Designing a nanobody against a bacterial cupin

The target is a bacterial cupin, or possibly one domain of it: MKKITVKRLEDEELCKRGIFSWPIWEKEVSKFSWIYSEEEACYIVDGKATVTPLDGQHAISVSSGDYVVFPAGLECIWEIHEAIKKHFNFE

The starting binder is a nanobody, numbered sequentially along its chain: QVQLQESGGGLVQPGGSLRLSCAASGSITRNNIMGWYRQTPGNQRELVATITSGGSTKYADSLKGRFTISRENAENTVYLQMNSLKPEDTAIYYCKYSYLDPGGNQISYWGQGTQVTVSS

A model of the two together, with the target as the first chain:
């Protein structure tokens, strides 16, 4: 099982990867559980959230500008503190 | 529900070309990812290529340069142009349509598959 990765990519790398042509997903302030059947890569355009894995890994915070990869099989709790807008793609 | 209709498979000689098509219909979402996967007997399906509704593409490393994925204006039809075909490309090729629902769940639909056979 892969760990959640978070990084900041340079604008050139974001363009090279075509991230701004990835589909958009949006969600208001809320709290919900999430199960990843496939690996998901996303780029956070706006918002703030805390993601808490159910497998004992430390919770992570994500916010505008973060590039985040969620491994297949991850179960977690999302708590959105500011409405999220993200680009996403599946692996 | 989304329905996928694949076509374009068949028998071809090594070095030849084929163009696969997959038309999606039903409850089509604005934000989606379509792609092609392939499977040989006894093995897991493996990625061939994906293309997002916004036009971003991804290819399996071993296939880059030989295969090209594209989609039409309606975002409902995806194509796979396969050039310089080799016997190891013989497989059932499956179309996939995927998206995130409003709750964030990953939803996928698969086509029934089209056979590609590369042999002399």

All structures and binding outcomes here are computational predictions, and none has been measured.

Problem: Round 1 gives the starting nanobody S56→D in CDR2 and Y99→Q in CDR3. How does it fare?

Solution: It is predicted to bind far worse than the baseline, the best design so far. Binder S56 rests against target S21 and hydrogen-bonds to W22, while binder Y99 only grazes target F90. The variant has no reliable placement, so its new contacts are unknown and neither substitution can be singled out.

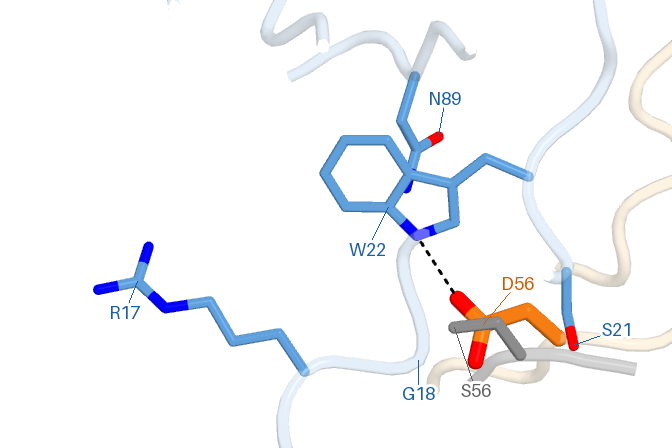
S56→D near target S21 and W22, with the old side chain gray, the new one orange and target residues blue. Dashes in these pictures mark polar contacts in a single prediction; the text counts only contacts that most of the models share.

Problem: Round 2 tries S53→M and S56→Y in CDR2, with G104→L in CDR3. What follows?

Solution: Predicted binding is much worse, and the placement is uncertain. Binder S53 only brushes target P23, but the backbone of binder G104 hydrogen-bonds to target W34. All three replacements add bulk, which may crowd these close approaches.

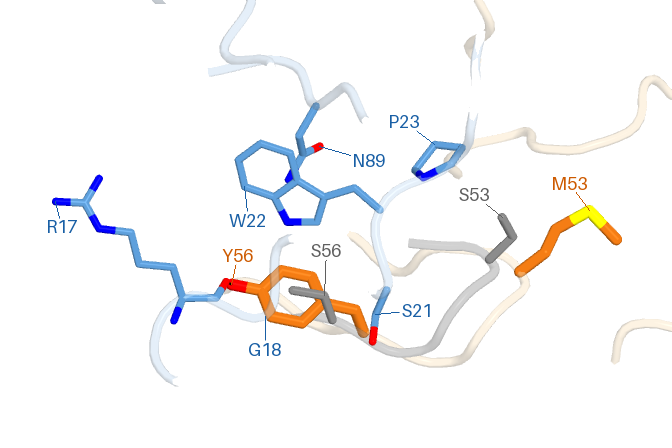
S56→Y and S53→M near target S21, W22 and P23.

Problem: What happens in round 3, with T52→I in CDR2 and S98→H and D101→G in CDR3?

Solution: The model expects far worse binding and finds no convincing arrangement. Binder T52 lies against target W22 and P23 and hydrogen-bonds to the S21 backbone, using a hydroxyl that isoleucine lacks. Histidine also enlarges binder S98 beside target F90, and glycine may loosen the backbone through which binder D101 bonds to target W25.

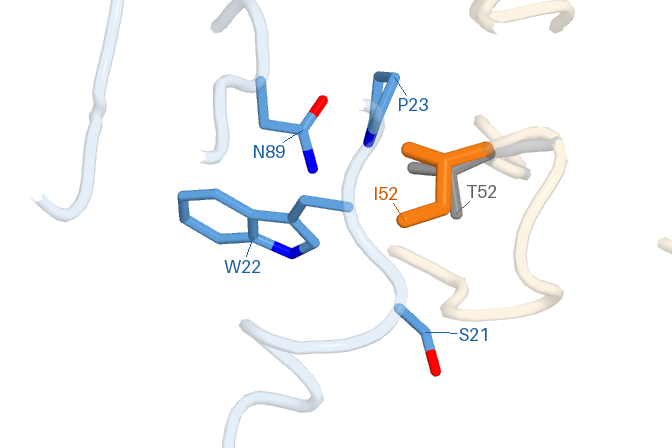
T52→I near target S21, W22 and P23, overlaid on the earlier design's pose.

Problem: Round 4 pairs S56→Q in CDR2 with L100→F in CDR3. Better or worse?

Solution: Far worse binding is predicted, with no trustworthy pose. Binder L100 nestles among target aromatics W25, F88 and F90. Phenylalanine is also hydrophobic, but its rigid ring may fit less well, or the longer side chain at binder position 56 may be responsible.

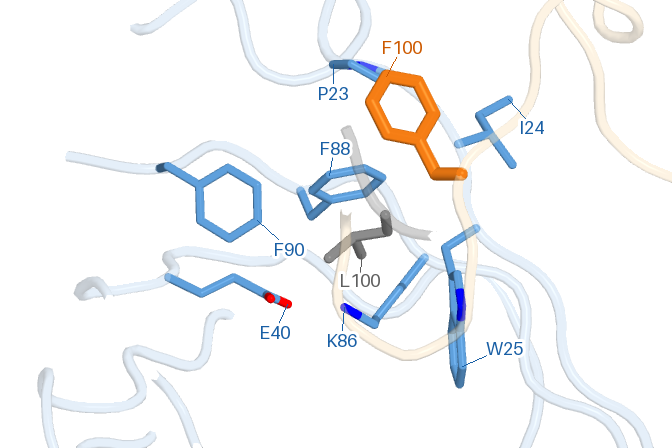
L100→F among target W25, F88 and F90.

Problem: Round 5 makes I33→M in CDR1 and S56→I in CDR2. How does this pair compare?

Solution: It is predicted to bind much worse, and its position is unresolved. Binder I33 sits against target P23, F88, N89 and F90, and flexible methionine may fill that space less neatly. Isoleucine at binder position 56 also removes the hydroxyl that bonds to target W22.

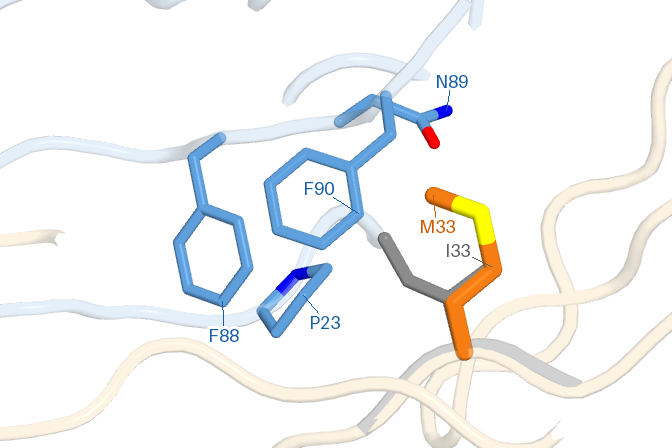
I33→M near target P23, F88, N89 and F90, overlaid on the earlier design's pose.

Problem: Round 6 combines G55→T in CDR2 with K96→N and S108→R in CDR3. What is the net effect?

Solution: Predicted binding is about unchanged, and the baseline stays. Binder position 96 loses its salt bridge to target E38, but R108 forms one where serine made a hydrogen bond, plausibly compensating. Binder T55, like glycine, only skims target S21. Elsewhere, the backbone of binder P102 gains a hydrogen bond to target K27, while binder S56 loses its bond to target W22.

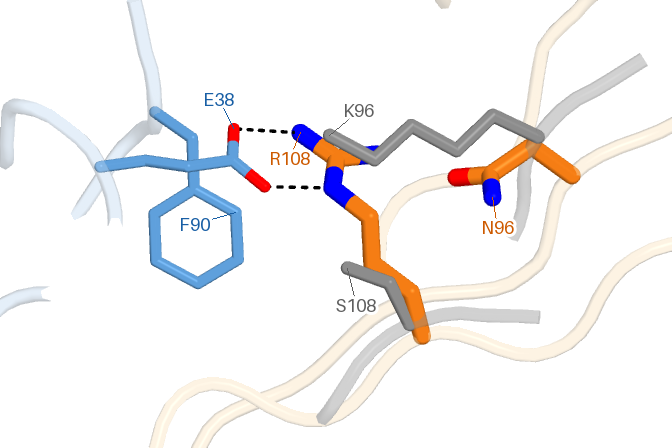
S108→R and K96→N near target E38 and F90.

Problem: Round 7 puts D101→Y and G104→S into CDR3. How does the design respond?

Solution: It is expected to bind far worse, and cannot be placed with confidence. These binder positions use their backbones to hydrogen-bond to target W25 and W34, respectively. Backbone bonds depend on loop shape, which the new side chains may disturb.

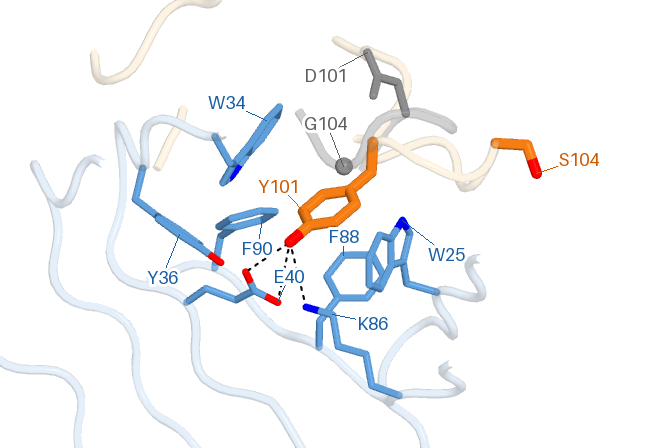
D101→Y and G104→S near target W25, W34 and Y36.

Problem: What do S98→D and G103→L, both in CDR3, do in round 8?

Solution: The prediction is much worse binding, without a dependable pose. Aspartate would put a charge where binder S98 meets the nonpolar ring of target F90, a likely penalty. Binder G103 has only glancing contact with target W25, K27 and F32, and leucine's share is unknown.

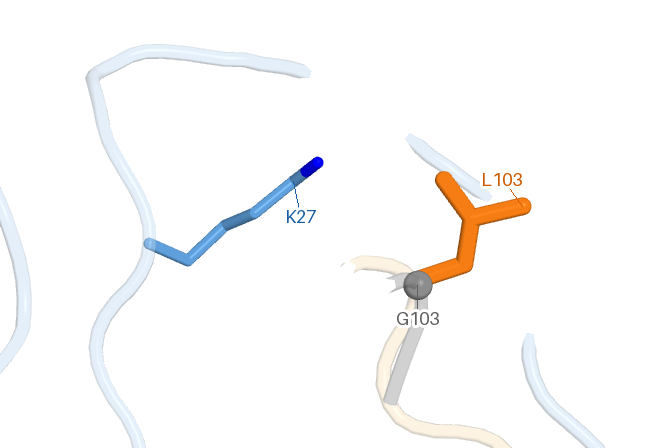
G103→L near target K27.

Problem: Round 9 introduces N31→E in CDR1 and G103→E in CDR3. What comes of it?

Solution: This design is predicted to bind far better and becomes the baseline. Binder E31 keeps asparagine's contacts, lying against target P23 and I24 and hydrogen-bonding to the I24 backbone. Binder E103 only grazes target W25, K27 and W34. The contacts do not explain the gain, and neither substitution is isolated.

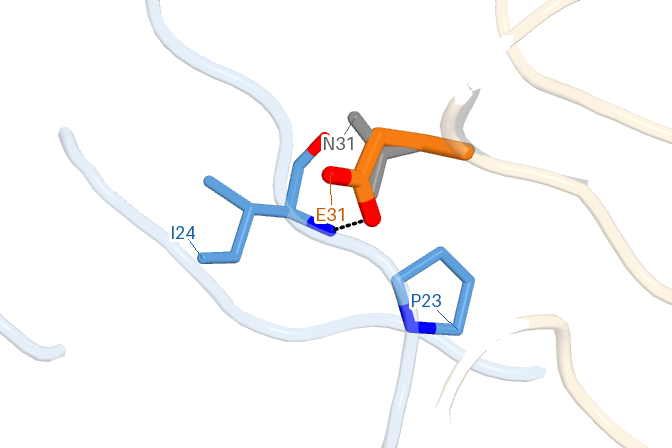
N31→E beside target P23 and I24.

Problem: Round 10 adds I33→Y in CDR1, with P102→L and Q106→D in CDR3. Where does that lead?

Solution: Binding is predicted to be far worse, and no clear pose emerges. Binder Q106 lies against target Y36, E38 and F90 and hydrogen-bonds to S37, E40 and the backbone of S37 and E38. Aspartate is shorter and would bring negative charge to this acidic patch. Tyrosine may also crowd binder I33's site by target P23 and F90, while binder P102 only brushes target W25 and K27.

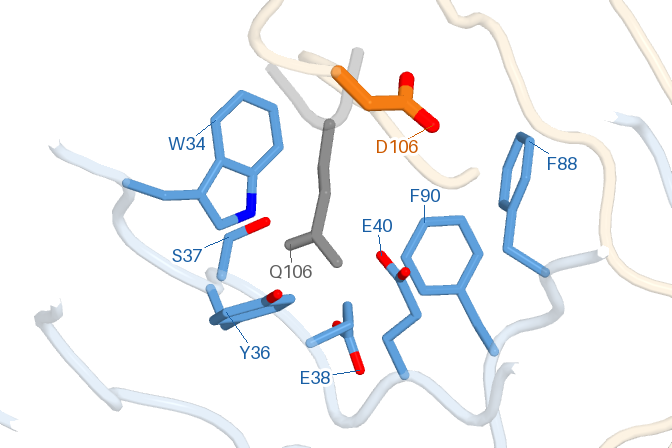
Q106→D near target Y36, S37, E38 and E40.

Problem: Round 11 tries T52→I in CDR2, with P102→A and N105→S in CDR3. What is the result?

Solution: The variant is expected to bind much worse, with its placement in doubt. Binder position 52 again loses the hydroxyl that bonds to the target S21 backbone. Alanine may also relax the loop at binder P102, and serine shortens binder N105, which leans on target W34.

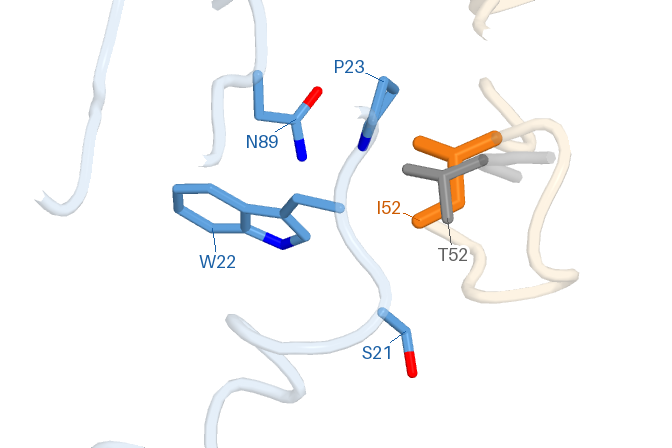
T52→I near target S21, W22 and P23.

Problem: How do K96→N and E103→D, both in CDR3, fare in round 12?

Solution: They are predicted to bind worse. Binder D103 gains a salt bridge to target K27, which the binder P102 backbone now also bonds to. However, binder position 96 loses its salt bridge to target E38, binder S108 loses its bond to E38, and binder Q106 lets go of target Y36 and E40. Unlike in round 6, no arginine replaces the lost charge, which may account for the difference.

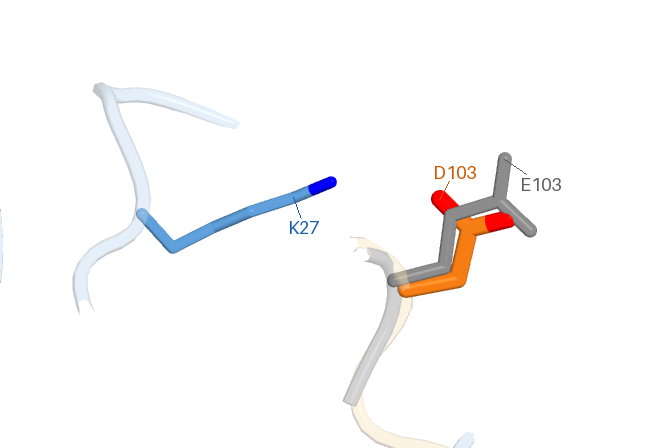
E103→D near target K27.

Problem: Round 13 makes R30→K in CDR1, S56→A in CDR2 and E103→G in CDR3. What changes?

Solution: Better binding is predicted, and this becomes the baseline. Binder A56 still rests against target S21, giving up serine's contact with G18 and its bond to W22, so small size may matter more than the hydroxyl. Binder position 30 makes no lasting contact either way, G103 skims target W25 and F32, and binder L100 now also reaches target W34. Glutamate at binder position 103 is dispensable here, hinting that E31 mattered in round 9.

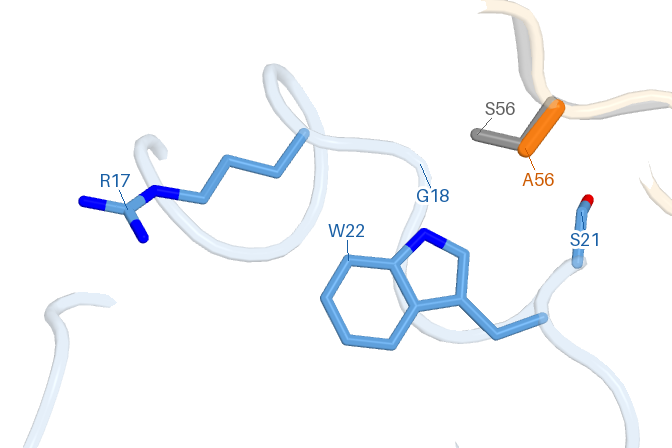
S56→A near target G18, S21 and W22.

Problem: Round 14 alters CDR1 with N32→T and I33→A. How does it compare?

Solution: The model predicts far worse binding and settles on no firm pose. Binder N32 only brushes target P23, whereas alanine removes most of binder I33's bulk against target P23, F88, N89 and F90. Lost hydrophobic packing is a plausible cause.

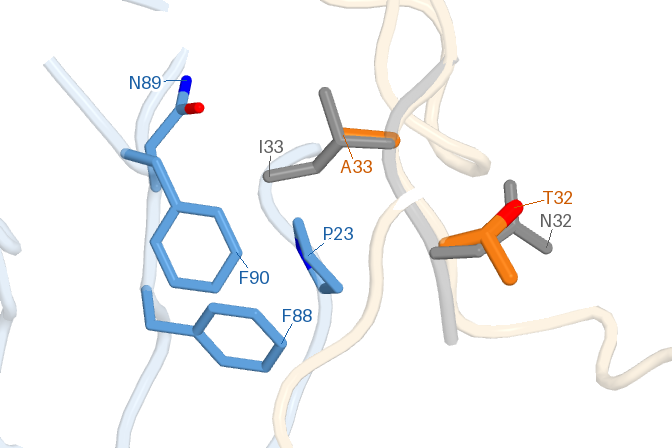
I33→A and N32→T near target P23, F88 and F90, overlaid on the earlier design's pose.

Problem: What about E31→M and I33→F, both in CDR1, in round 15?

Solution: Much worse binding is expected, with no credible placement. Methionine cannot reproduce binder E31's hydrogen bond to the target I24 backbone. Phenylalanine may also be the wrong shape for binder I33's site between target P23 and F90.

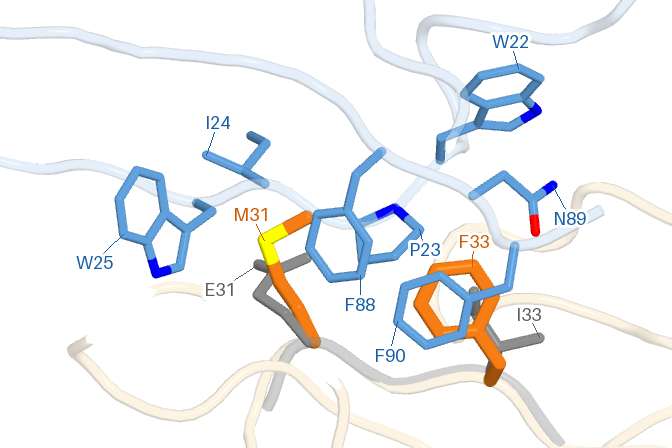
I33→F and E31→M near target P23, I24 and F90, overlaid on the earlier design's pose.

Problem: Round 16 combines E31→N in CDR1 with A56→Y and K58→R in CDR2. What happens?

Solution: The design is predicted to bind far worse. Binder N31 keeps glutamate's contacts, and R58 keeps lysine's hydrogen bond to the target F90 backbone. Binder Y56 extends beyond target S21 to R17, G18 and W22, so broader contact is no guarantee of improvement. Bulk at 56 or the loss of E31 may be responsible, but the contacts do not settle it.

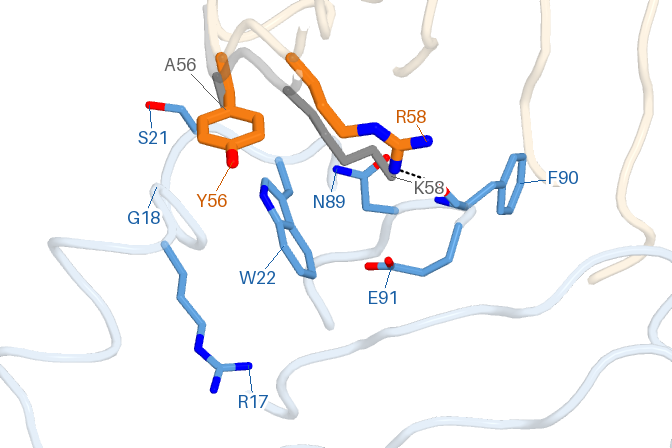
A56→Y and K58→R near target R17, S21, W22 and F90.

Problem: Round 17 tests E31→R in CDR1 and S98→G in CDR3. What is the outcome?

Solution: Predicted binding is far worse, and the pose is unreliable. Arginine reverses the binder's charge beside target P23 and I24, while glycine removes the side chain touching target F90. Either could contribute.

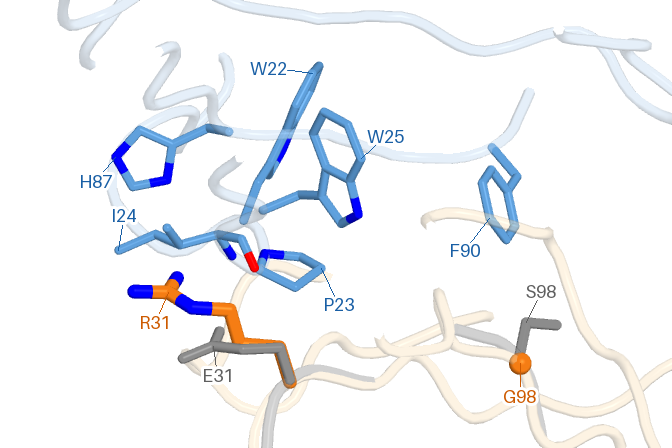
E31→R and S98→G near target P23, I24 and F90, overlaid on the earlier design's pose.

Problem: How do G55→L in CDR2 and Y99→F in CDR3 fare in round 18?

Solution: Binding is predicted to stay about the same, so the baseline is kept. Before and after, binder position 55 only grazes target S21, and position 99 only grazes target F90. This marginal contact may explain the tolerance, though binder L100 does lose touch with target W34.

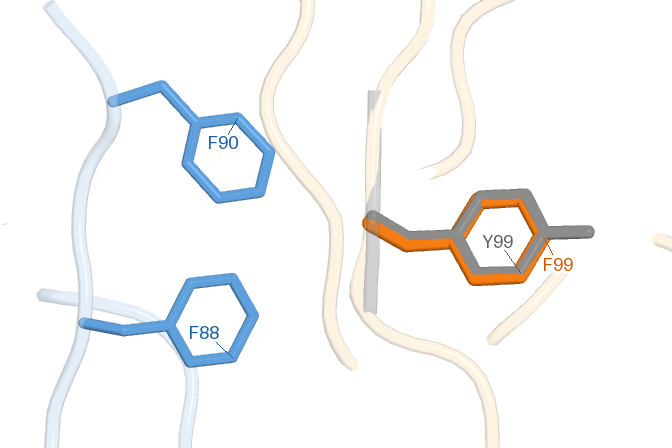
Y99→F near target F88 and F90.

Problem: Round 19 makes G55→K in CDR2 and S98→T in CDR3. What is the effect?

Solution: The pair is expected to bind much worse. Binder K55 still only skims target S21, and binder T98 still meets target F90. Binder Q106, however, gains a bond to target E38 but loses its contact with Y36 and its bonds to E40 and the S37 backbone. Threonine's extra methyl may shift the loop, although lysine's role is not excluded.

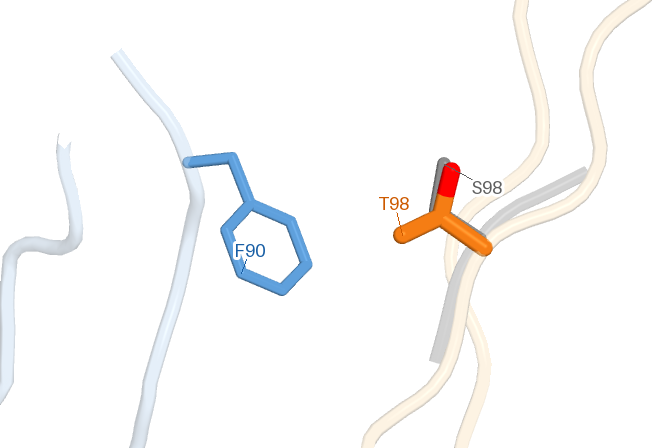
S98→T beside target F90.

The best design overall comes from round 13 and carries R30→K, N31→E and S56→A. It is predicted to bind far better than the start, with moderate confidence in its interface.

Its sequence is: QVQLQESGGGLVQPGGSLRLSCAASGSITKENIMGWYRQTPGNQRELVATITSGGATKYADSLKGRFTISRENAENTVYLQMNSLKPEDTAIYYCKYSYLDPGGNQISYWGQGTQVTVSS

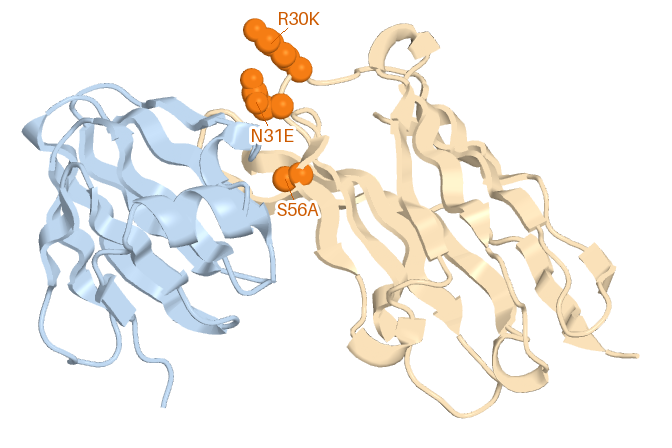
The final complex, with the target pale blue, the binder pale orange and side chains that differ from the start as orange spheres.

Because substitutions always came in groups, preferences at single positions are inferences. The predictions favor medium-sized hydrophobic side chains, binder I33 and L100, against the target surface formed by P23, W25, F88 and F90, with a small S98 alongside. Near target S21 to I24, they favor binder E31, the hydroxyl of T52, the backbone bonds of G54 and a small residue at 56.

The target's acidic patch at E38 and E40 appears to want binder Q106 as a hydrogen-bonding partner and a positive charge near E38, supplied by K96 or perhaps by arginine at 108. Binder D101 and G104 are best kept for their backbone bonds to target W25 and W34, while positions 55 and 99 tolerate some change. The predictions argue against bulk at 56, reshaping 33, 98 or 100, negative charge at 106, and giving up the E38 salt bridge for one at the edge of the interface.